Target, a bacterial DUF7352 domain-containing protein: MKVVWKYELNKRGIVFAKMPLGAEILSIQAQNNVPCIWALVDPEAELTDRAFETLATGEKVEDDNRRKYIGTYQMYGGEFVFHCFELLKK

Starting antibody Fv, numbered sequentially along each chain: VH: QVQLQQSGPGLVKPSQTLSLTCGISGDSISNPLARWNWLRQSPSRGLEWLGRTALQSSWRNDYAVSMKSRITINPDTSRNQFSLQLNSVTPEDTAVYYCARLIIDENYRFGIYFDVWGRGTLVTVSS VL: QSVLTQPPSASGTPGQRVTISCSGSSSNIGSNSVNWYQQVPGKPPKLLIYYNDRRSSGVSDRFSGSKSGTSASLAISGLQSEDEADYYCEAYDDSLRRTVFGGGTKLTVL

Backbone model:
Amino acid sequence: MKVVWKYELNKRGIVFAKMPLGAEILSIQAQNNVPCIWALVDPEAELTDRAFETLATGEKVEDDNRRKYIGTYQMYGGEFVFHCFELLKK
Amino acid sequence: QVQLQQSGPGLVKPSQTLSLTCGISGDSISNPLARWNWLRQSPSRGLEWLGRTALQSSWRNDYAVSMKSRITINPDTSRNQFSLQLNSVTPEDTAVYYCARLIIDENYRFGIYFDVWGRGTLVTVSS
Amino acid sequence: QSVLTQPPSASGTPGQRVTISCSGSSSNIGSNSVNWYQQVPGKPPKLLIYYNDRRSSGVSDRFSGSKSGTSASLAISGLQSEDEADYYCEAYDDSLRRTVFGGGTKLTVL
């Protein structure tokens, strides 16, 4: 049985989240100006670390083929716009 | 350490254009996490937000509704500075003018705030 | 008029505790954090409190902030003559899509 869980990403840069193995990233959005990832998970699966990087529009992105785009979200009515990537293991 | 350095004339005649410049040290005007603002302060109106410029894929400006017809804020990346132009001034535009940086905290939950201010420039509009 | 409402003045004697109120609405203080600025006469505003109750670097622990509902409060304990200044509250407003200020409170130390 799978359920949708929420994970808050509270700061800029690289953030680690512990997710059940095999979690599928569904979306990222700001909820009340707090960036959140929603993932489809098996609650009984063993936890593993997943890494996410947040960058503002206009920040440089390293071209090392490790980044999978998750989504773009806005904060403060669009005053700030951020892009989230998952950092994949090599 | 980020600092803002203001310059410009302190006396402007009615119907003329008020022009001020704010230089930035310790940060880039192109910082995507910053917004570069002009405010002013007078005894009758207190602290009043005028507008801001920011790099959001291209330069984007936002101005107070009351000022929209007369105000321009221009970034200058080569000099790392931004300017204020206010057209058709009257004595009601007499005020101390401030530039300020609005920044989002590294921990996003702690929000946005004006963390650095220029020293201010008194501009008197008078014959 | 300012979007956030502050008393225009406040006063106290050295050693007392003084509070300065800031009243807003559900679209600003009710939904977003409050910042406070101190402006000593002849100087620019300086960030004093951010995120309702967090002191900026170098700010004395005599200054504290709080928020409840659509209102916020700045408290100054052990009042000193150098606390004589103007104090402004500020918050982002979701409806106006910009940050908004209070009218300021002139604190006099008697």

All structures and binding outcomes here are computed predictions, and none has been measured.

Light Y92W ranks higher than the starting design and becomes the baseline. The tyrosine in CDR-L3 rests against target Y76 and hydrogen-bonds to its backbone. Tryptophan gives up that bond in this model but spans both Y76 and E79, so the broader ring probably helps by covering more surface. CDR-H3 also shifts, with heavy R109 and F110 taking over from heavy Y108 along target N10 to R12.

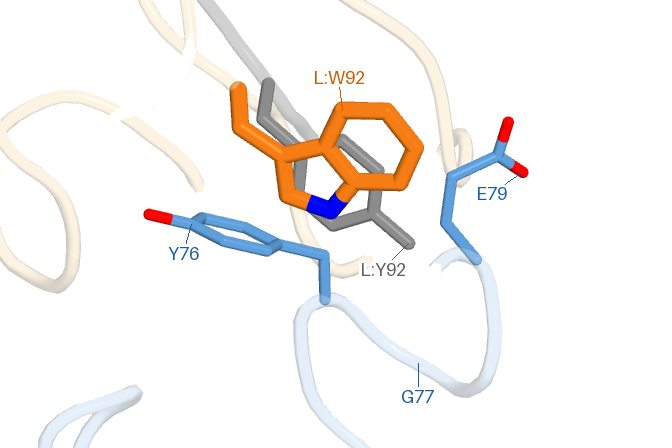
Light Y92W beside target Y76, G77 and E79, with the old side chain gray, the new one orange and target residues blue. The close-ups each come from a single predicted structure, whose polar contacts are dashed; a bond that most other predictions lack is treated as absent in the text.

Heavy A54S + light W92Y + light R97K ranks lower, and the baseline stays. The restored tyrosine regains its bond to target Y76 but loses E79, and heavy R109 loses its backbone bond to target N10. Heavy 54 has no lasting contact in either form, and light 97 only grazes target G77. Undoing the tryptophan is the likeliest cost, given the previous mutant.

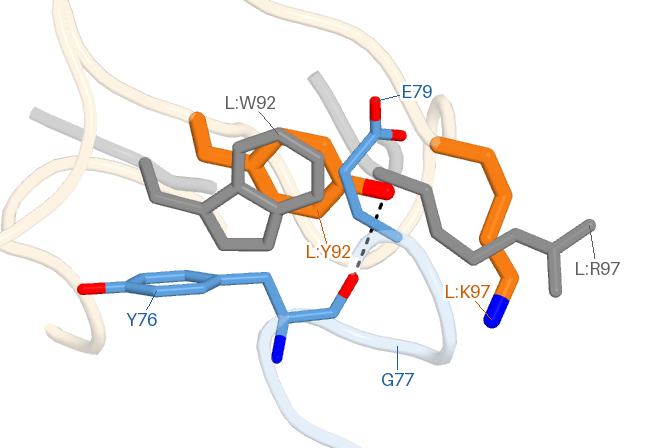
Light W92Y and R97K near target Y76, G77 and E79.

With heavy P32V + heavy G111T, the design ranks higher, and both swaps carry forward. Valine in CDR-H1 lies against target G58 as proline did, while threonine in CDR-H3 skims target Y76 as glycine did. The contacts do not explain the gain, though replacing proline and glycine could change which loop shapes are favored.

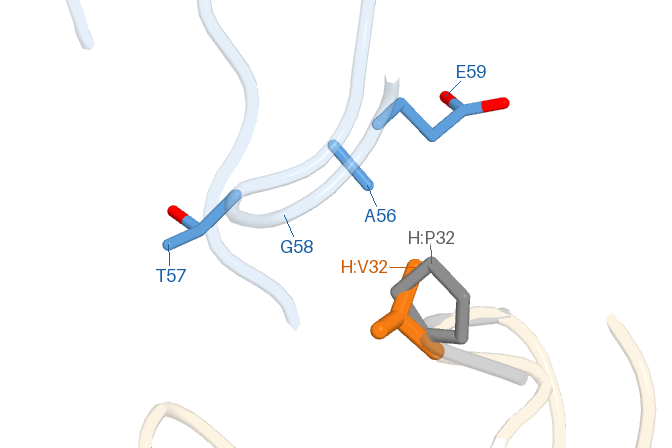
Heavy P32V beside target A56, T57, G58 and E59.

Heavy V32N + heavy Y108L ranks lower and is dropped. Asparagine keeps target G58 and adds E59, while heavy 108 stays at the fringe near target N10. Heavy D62 moves close to target E79, pairing like charges, but no contact clearly accounts for the decline.

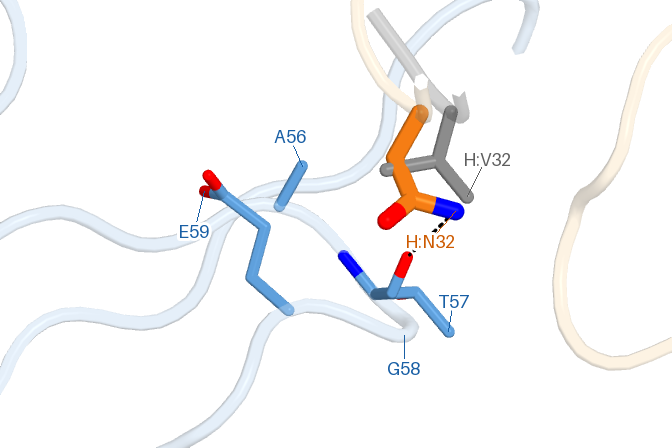
Heavy V32N next to target A56 through E59.

The mutant heavy N107E + light D94L ranks higher and is the new baseline. In CDR-H3, an asparagine that only brushed target N10 and K11 becomes a glutamate salt-bridged to K11. In CDR-L3, leucine reaches target Y76, where aspartate had no stable contact. Light N32 and the backbone of heavy I112 also engage Y76. Either the charge pairing or the nonpolar cover on the ring could be responsible. Heavy D62 approaches target E79 here too, so that repulsion seems tolerable.

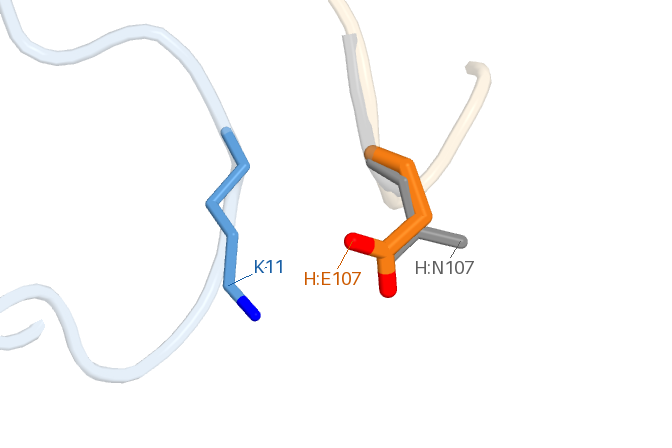
Heavy N107E with target K11.

Heavy E106W + light Y51M + light L94I ranks far lower and is discarded. Tryptophan keeps the backbone bond to target R12 and leans on R12 and F82, but cannot form the glutamate's salt bridge. Isoleucine, branched nearer the backbone than leucine, loses target Y76, and methionine loses a faint contact with target V34. The bridge from heavy E107 to target K11 also breaks. The added bulk apparently fails to repay these combined losses.

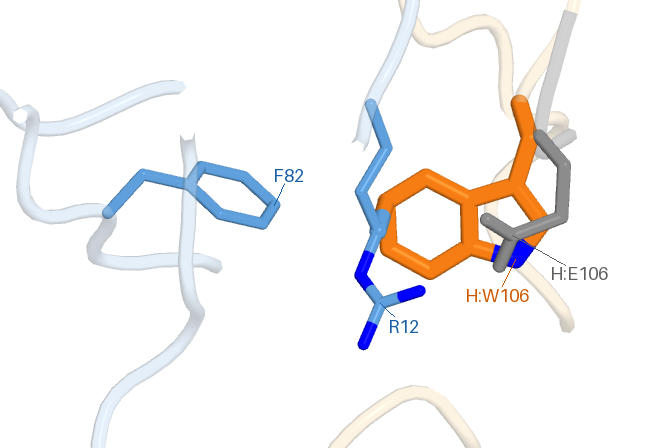
Heavy E106W alongside target R12 and F82.

Heavy Y108E + heavy F110Y + light N32E ranks lower, leaving the baseline unchanged. Heavy F110 nestles among target K11, R12, P35, T54, M75 and F82. Tyrosine keeps these neighbors and adds hydrogen bonds to target T54, Y73 and the K11 backbone. The new glutamates make much the same contacts as their predecessors, but heavy R109 loses its salt bridge to target E8 and its side-chain hold on N10. That loss, or the cost of stripping water from a hydroxyl, may outweigh the new bonds.

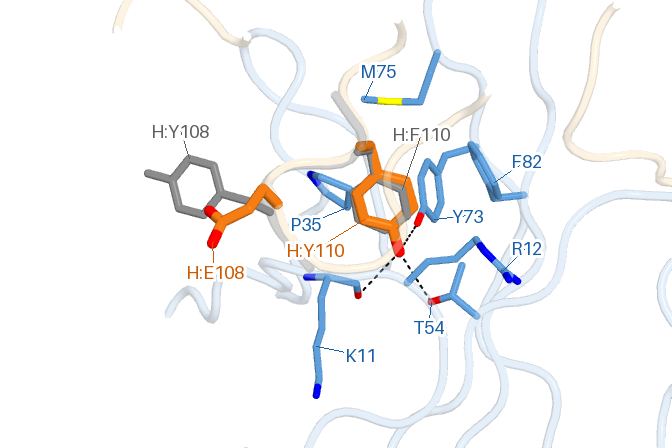
Heavy F110Y and Y108E with target K11, R12, P35, T54, Y73, M75 and F82.

For heavy R35L + heavy R109S, the ranking is far lower, and neither swap is kept. Leucine in CDR-H1 still touches target E79 and F80, but lacks the arginine's salt bridge and backbone hydrogen bond to E79. Serine retains only the backbone pairing with target N10, giving up the bridge to E8. Leaving both acids without these partners is a plausible cause, although the bridge from heavy E107 to target K11 goes too.

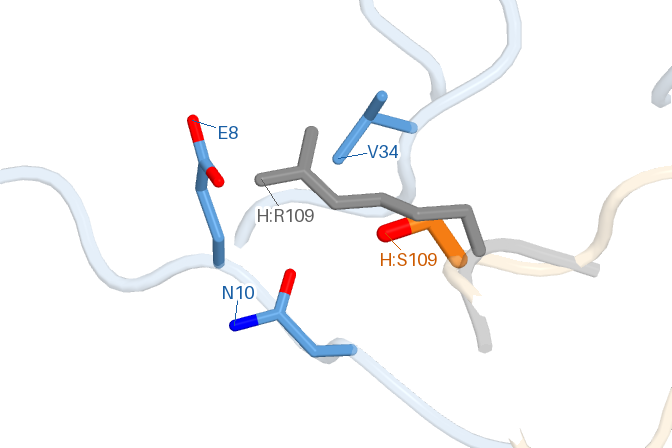
Heavy R109S near target E8, N10 and V34.

Heavy R35K + heavy R109I also ranks far lower and is set aside. Lysine preserves the arginine's bonds to target E79. Isoleucine, however, leaves target E8 and N10 for K11, R12 and P35, and heavy E107 and I112 lose their bonds to target K11 and Y76. This points toward a disturbed CDR-H3, without proving that lysine is harmless.

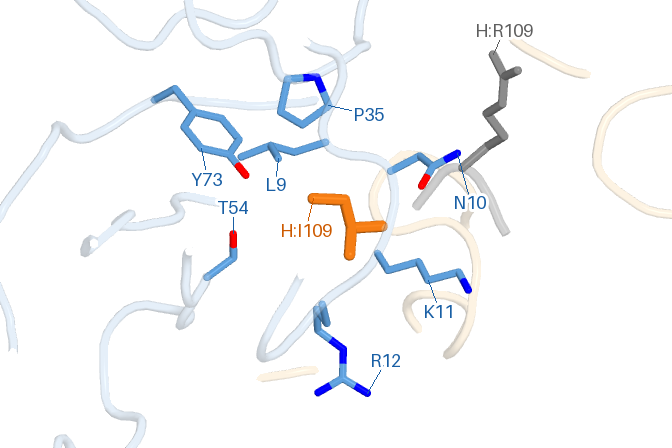
Heavy R109I, with the old binder overlaid on the new pose, among target L9 to R12, P35, T54 and Y73.

Heavy E106F + heavy F110Q + light S31D ranks lower, so the baseline holds. Glutamine hydrogen-bonds to target Y73 but, of the pocket residues the ring covered, stays against only P35. The phenylalanine at heavy 106 takes over target K11, R12, T54 and F82, at the expense of the glutamate's salt bridge and backbone bond to R12. Light 31 loses its backbone bond to target N33. The pocket seems better served by a ring at heavy 110, with the neighboring acid intact.

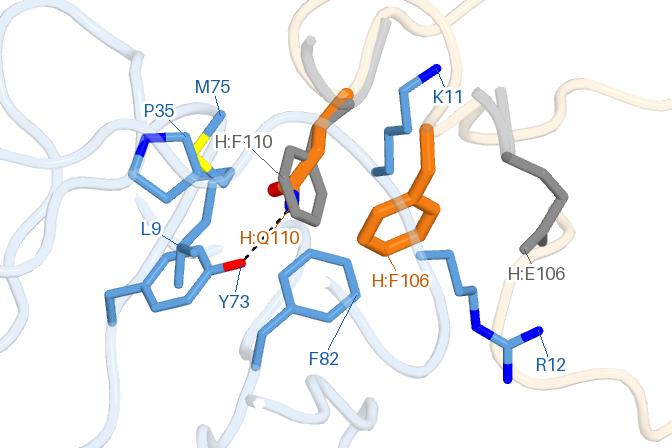
Heavy F110Q and E106F with target L9, K11, R12, P35, Y73, M75 and F82.

Heavy I104L + heavy E106D + light N32T ranks higher, and all three swaps join the baseline. In CDR-H3, leucine adds target R12 and F80 to the isoleucine's contact with F82. The shorter aspartate keeps the salt bridge to target R12 but drops the backbone bond. Threonine in CDR-L1 stays against target Y76 and loses the hydrogen bond to N33. Heavy F110 now also reaches target L9 and N10. A snugger fit may explain the gain, but no single swap can be credited.

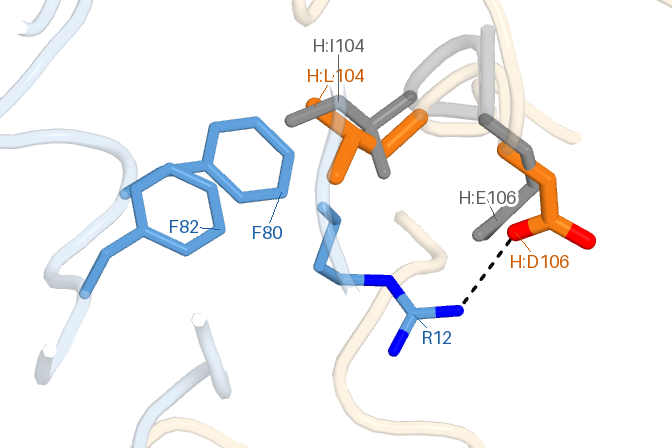
Heavy I104L and E106D beside target R12, F80 and F82.

The double reversion heavy L104I + heavy E107N ranks about level with the baseline and is not adopted. Isoleucine holds target F80 and F82 but loses R12, and asparagine gives up the salt bridge to target K11. Meanwhile, heavy D106 gains a backbone bond to target R12. Neither the leucine nor the K11 bridge looks essential here, so their companion swaps may have contributed more to the earlier gains.

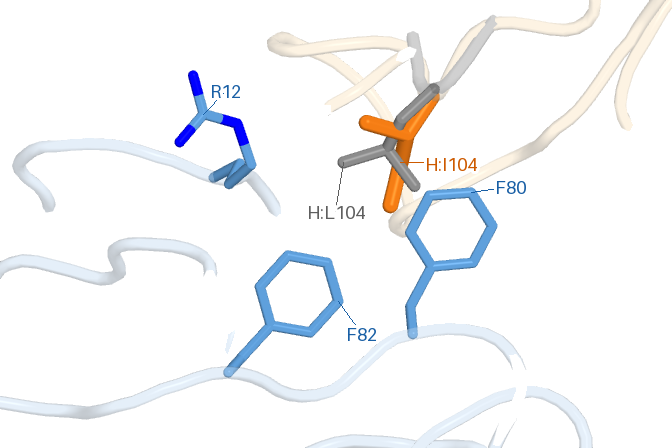
Heavy L104I with target R12, F80 and F82.

Heavy R109T + heavy T111M ranks lower and goes no further. Threonine keeps the backbone pairing with target N10, meets R12 and F82, and hydrogen-bonds to Y73, but loses the salt bridge to E8. Methionine remains marginal to target Y76. The loop rearranges, and heavy D106 loses its bridge to target R12. As with serine and isoleucine, the result is consistent with a preference for a long, positive side chain at heavy 109.

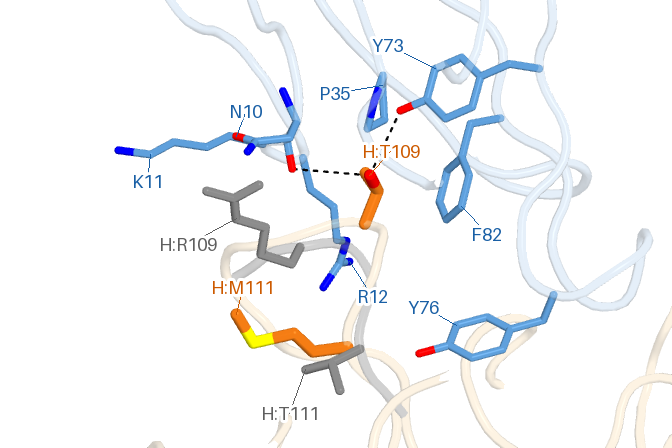
Heavy R109T and T111M, with the old binder overlaid on the new pose, near target N10 to R12, P35, Y73, Y76 and F82.

With heavy R35F + heavy Q56K, the design ranks lower, and the baseline stands. Phenylalanine keeps target F80 but loses all of the arginine's contact with E79. Lysine in CDR-H2 bonds to the E79 backbone just as glutamine did. Heavy R60 and light R97 form new salt bridges to target E79, apparently without making up for heavy R35, and light T32 slips off target Y76.

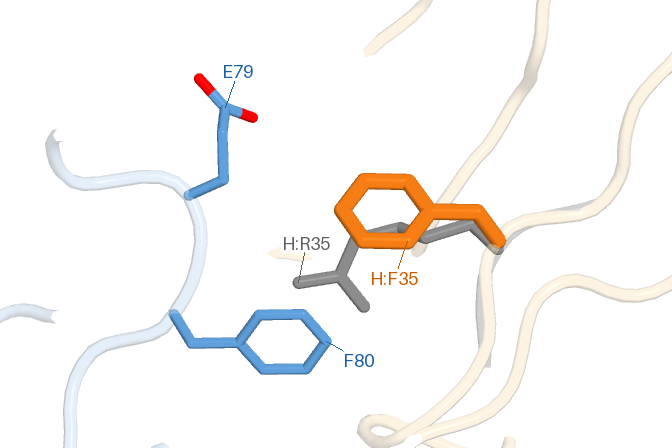
Heavy R35F beside target E79 and F80.

Heavy S57N ranks about the same as the baseline and is not retained. Both small polar side chains merely skirt target T57 from CDR-H2, so the swap seems to have little to act on.

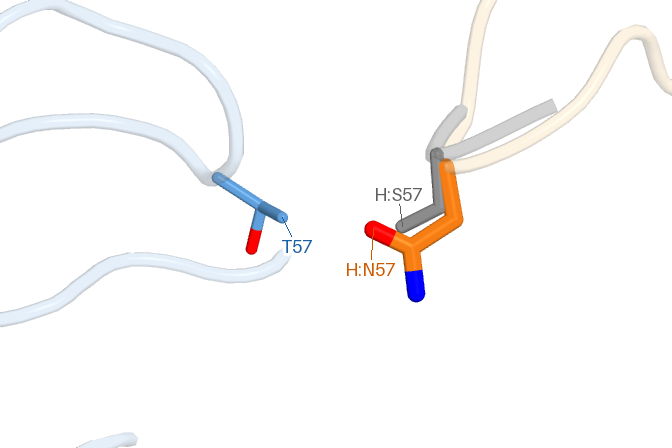
Heavy S57N near target T57.

The best design carries heavy P32V + I104L + E106D + N107E + G111T and light N32T + Y92W + D94L. It ranks far higher than the start, and its interface is predicted with confidence.

Final sequences: VH: QVQLQQSGPGLVKPSQTLSLTCGISGDSISNVLARWNWLRQSPSRGLEWLGRTALQSSWRNDYAVSMKSRITINPDTSRNQFSLQLNSVTPEDTAVYYCARLILDDEYRFTIYFDVWGRGTLVTVSS VL: QSVLTQPPSASGTPGQRVTISCSGSSSNIGSTSVNWYQQVPGKPPKLLIYYNDRRSSGVSDRFSGSKSGTSASLAISGLQSEDEADYYCEAWDLSLRRTVFGGGTKLTVL

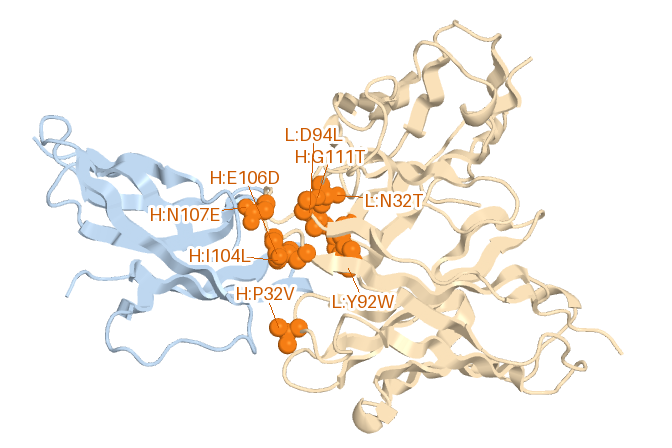
The final complex, with the target pale blue, the binder pale orange and side chains that differ from the start as orange spheres.

For this target, the predictions favor nonpolar cover flanked by matched charges. Target Y76 suits a broad ring at light 92, the only gain traced to a single swap, with leucine at light 94 and heavy I112 alongside. The pocket around target P35, T54, M75 and F82 takes phenylalanine at heavy 110, while either leucine or isoleucine at heavy 104 covers target F80 and F82.

Among the charges, the predictions favor arginines at heavy 35 and 52 facing target E79, arginine at heavy 109 bridging target E8 and pairing with the N10 backbone, and an acid at heavy 106 facing target R12. An acid opposite target K11 appears optional. Although these changes were only tried in combination, the rankings argue against replacing heavy R35 or R109, putting an aromatic at heavy 106, or adding polar groups at heavy 110, even when new contacts appear.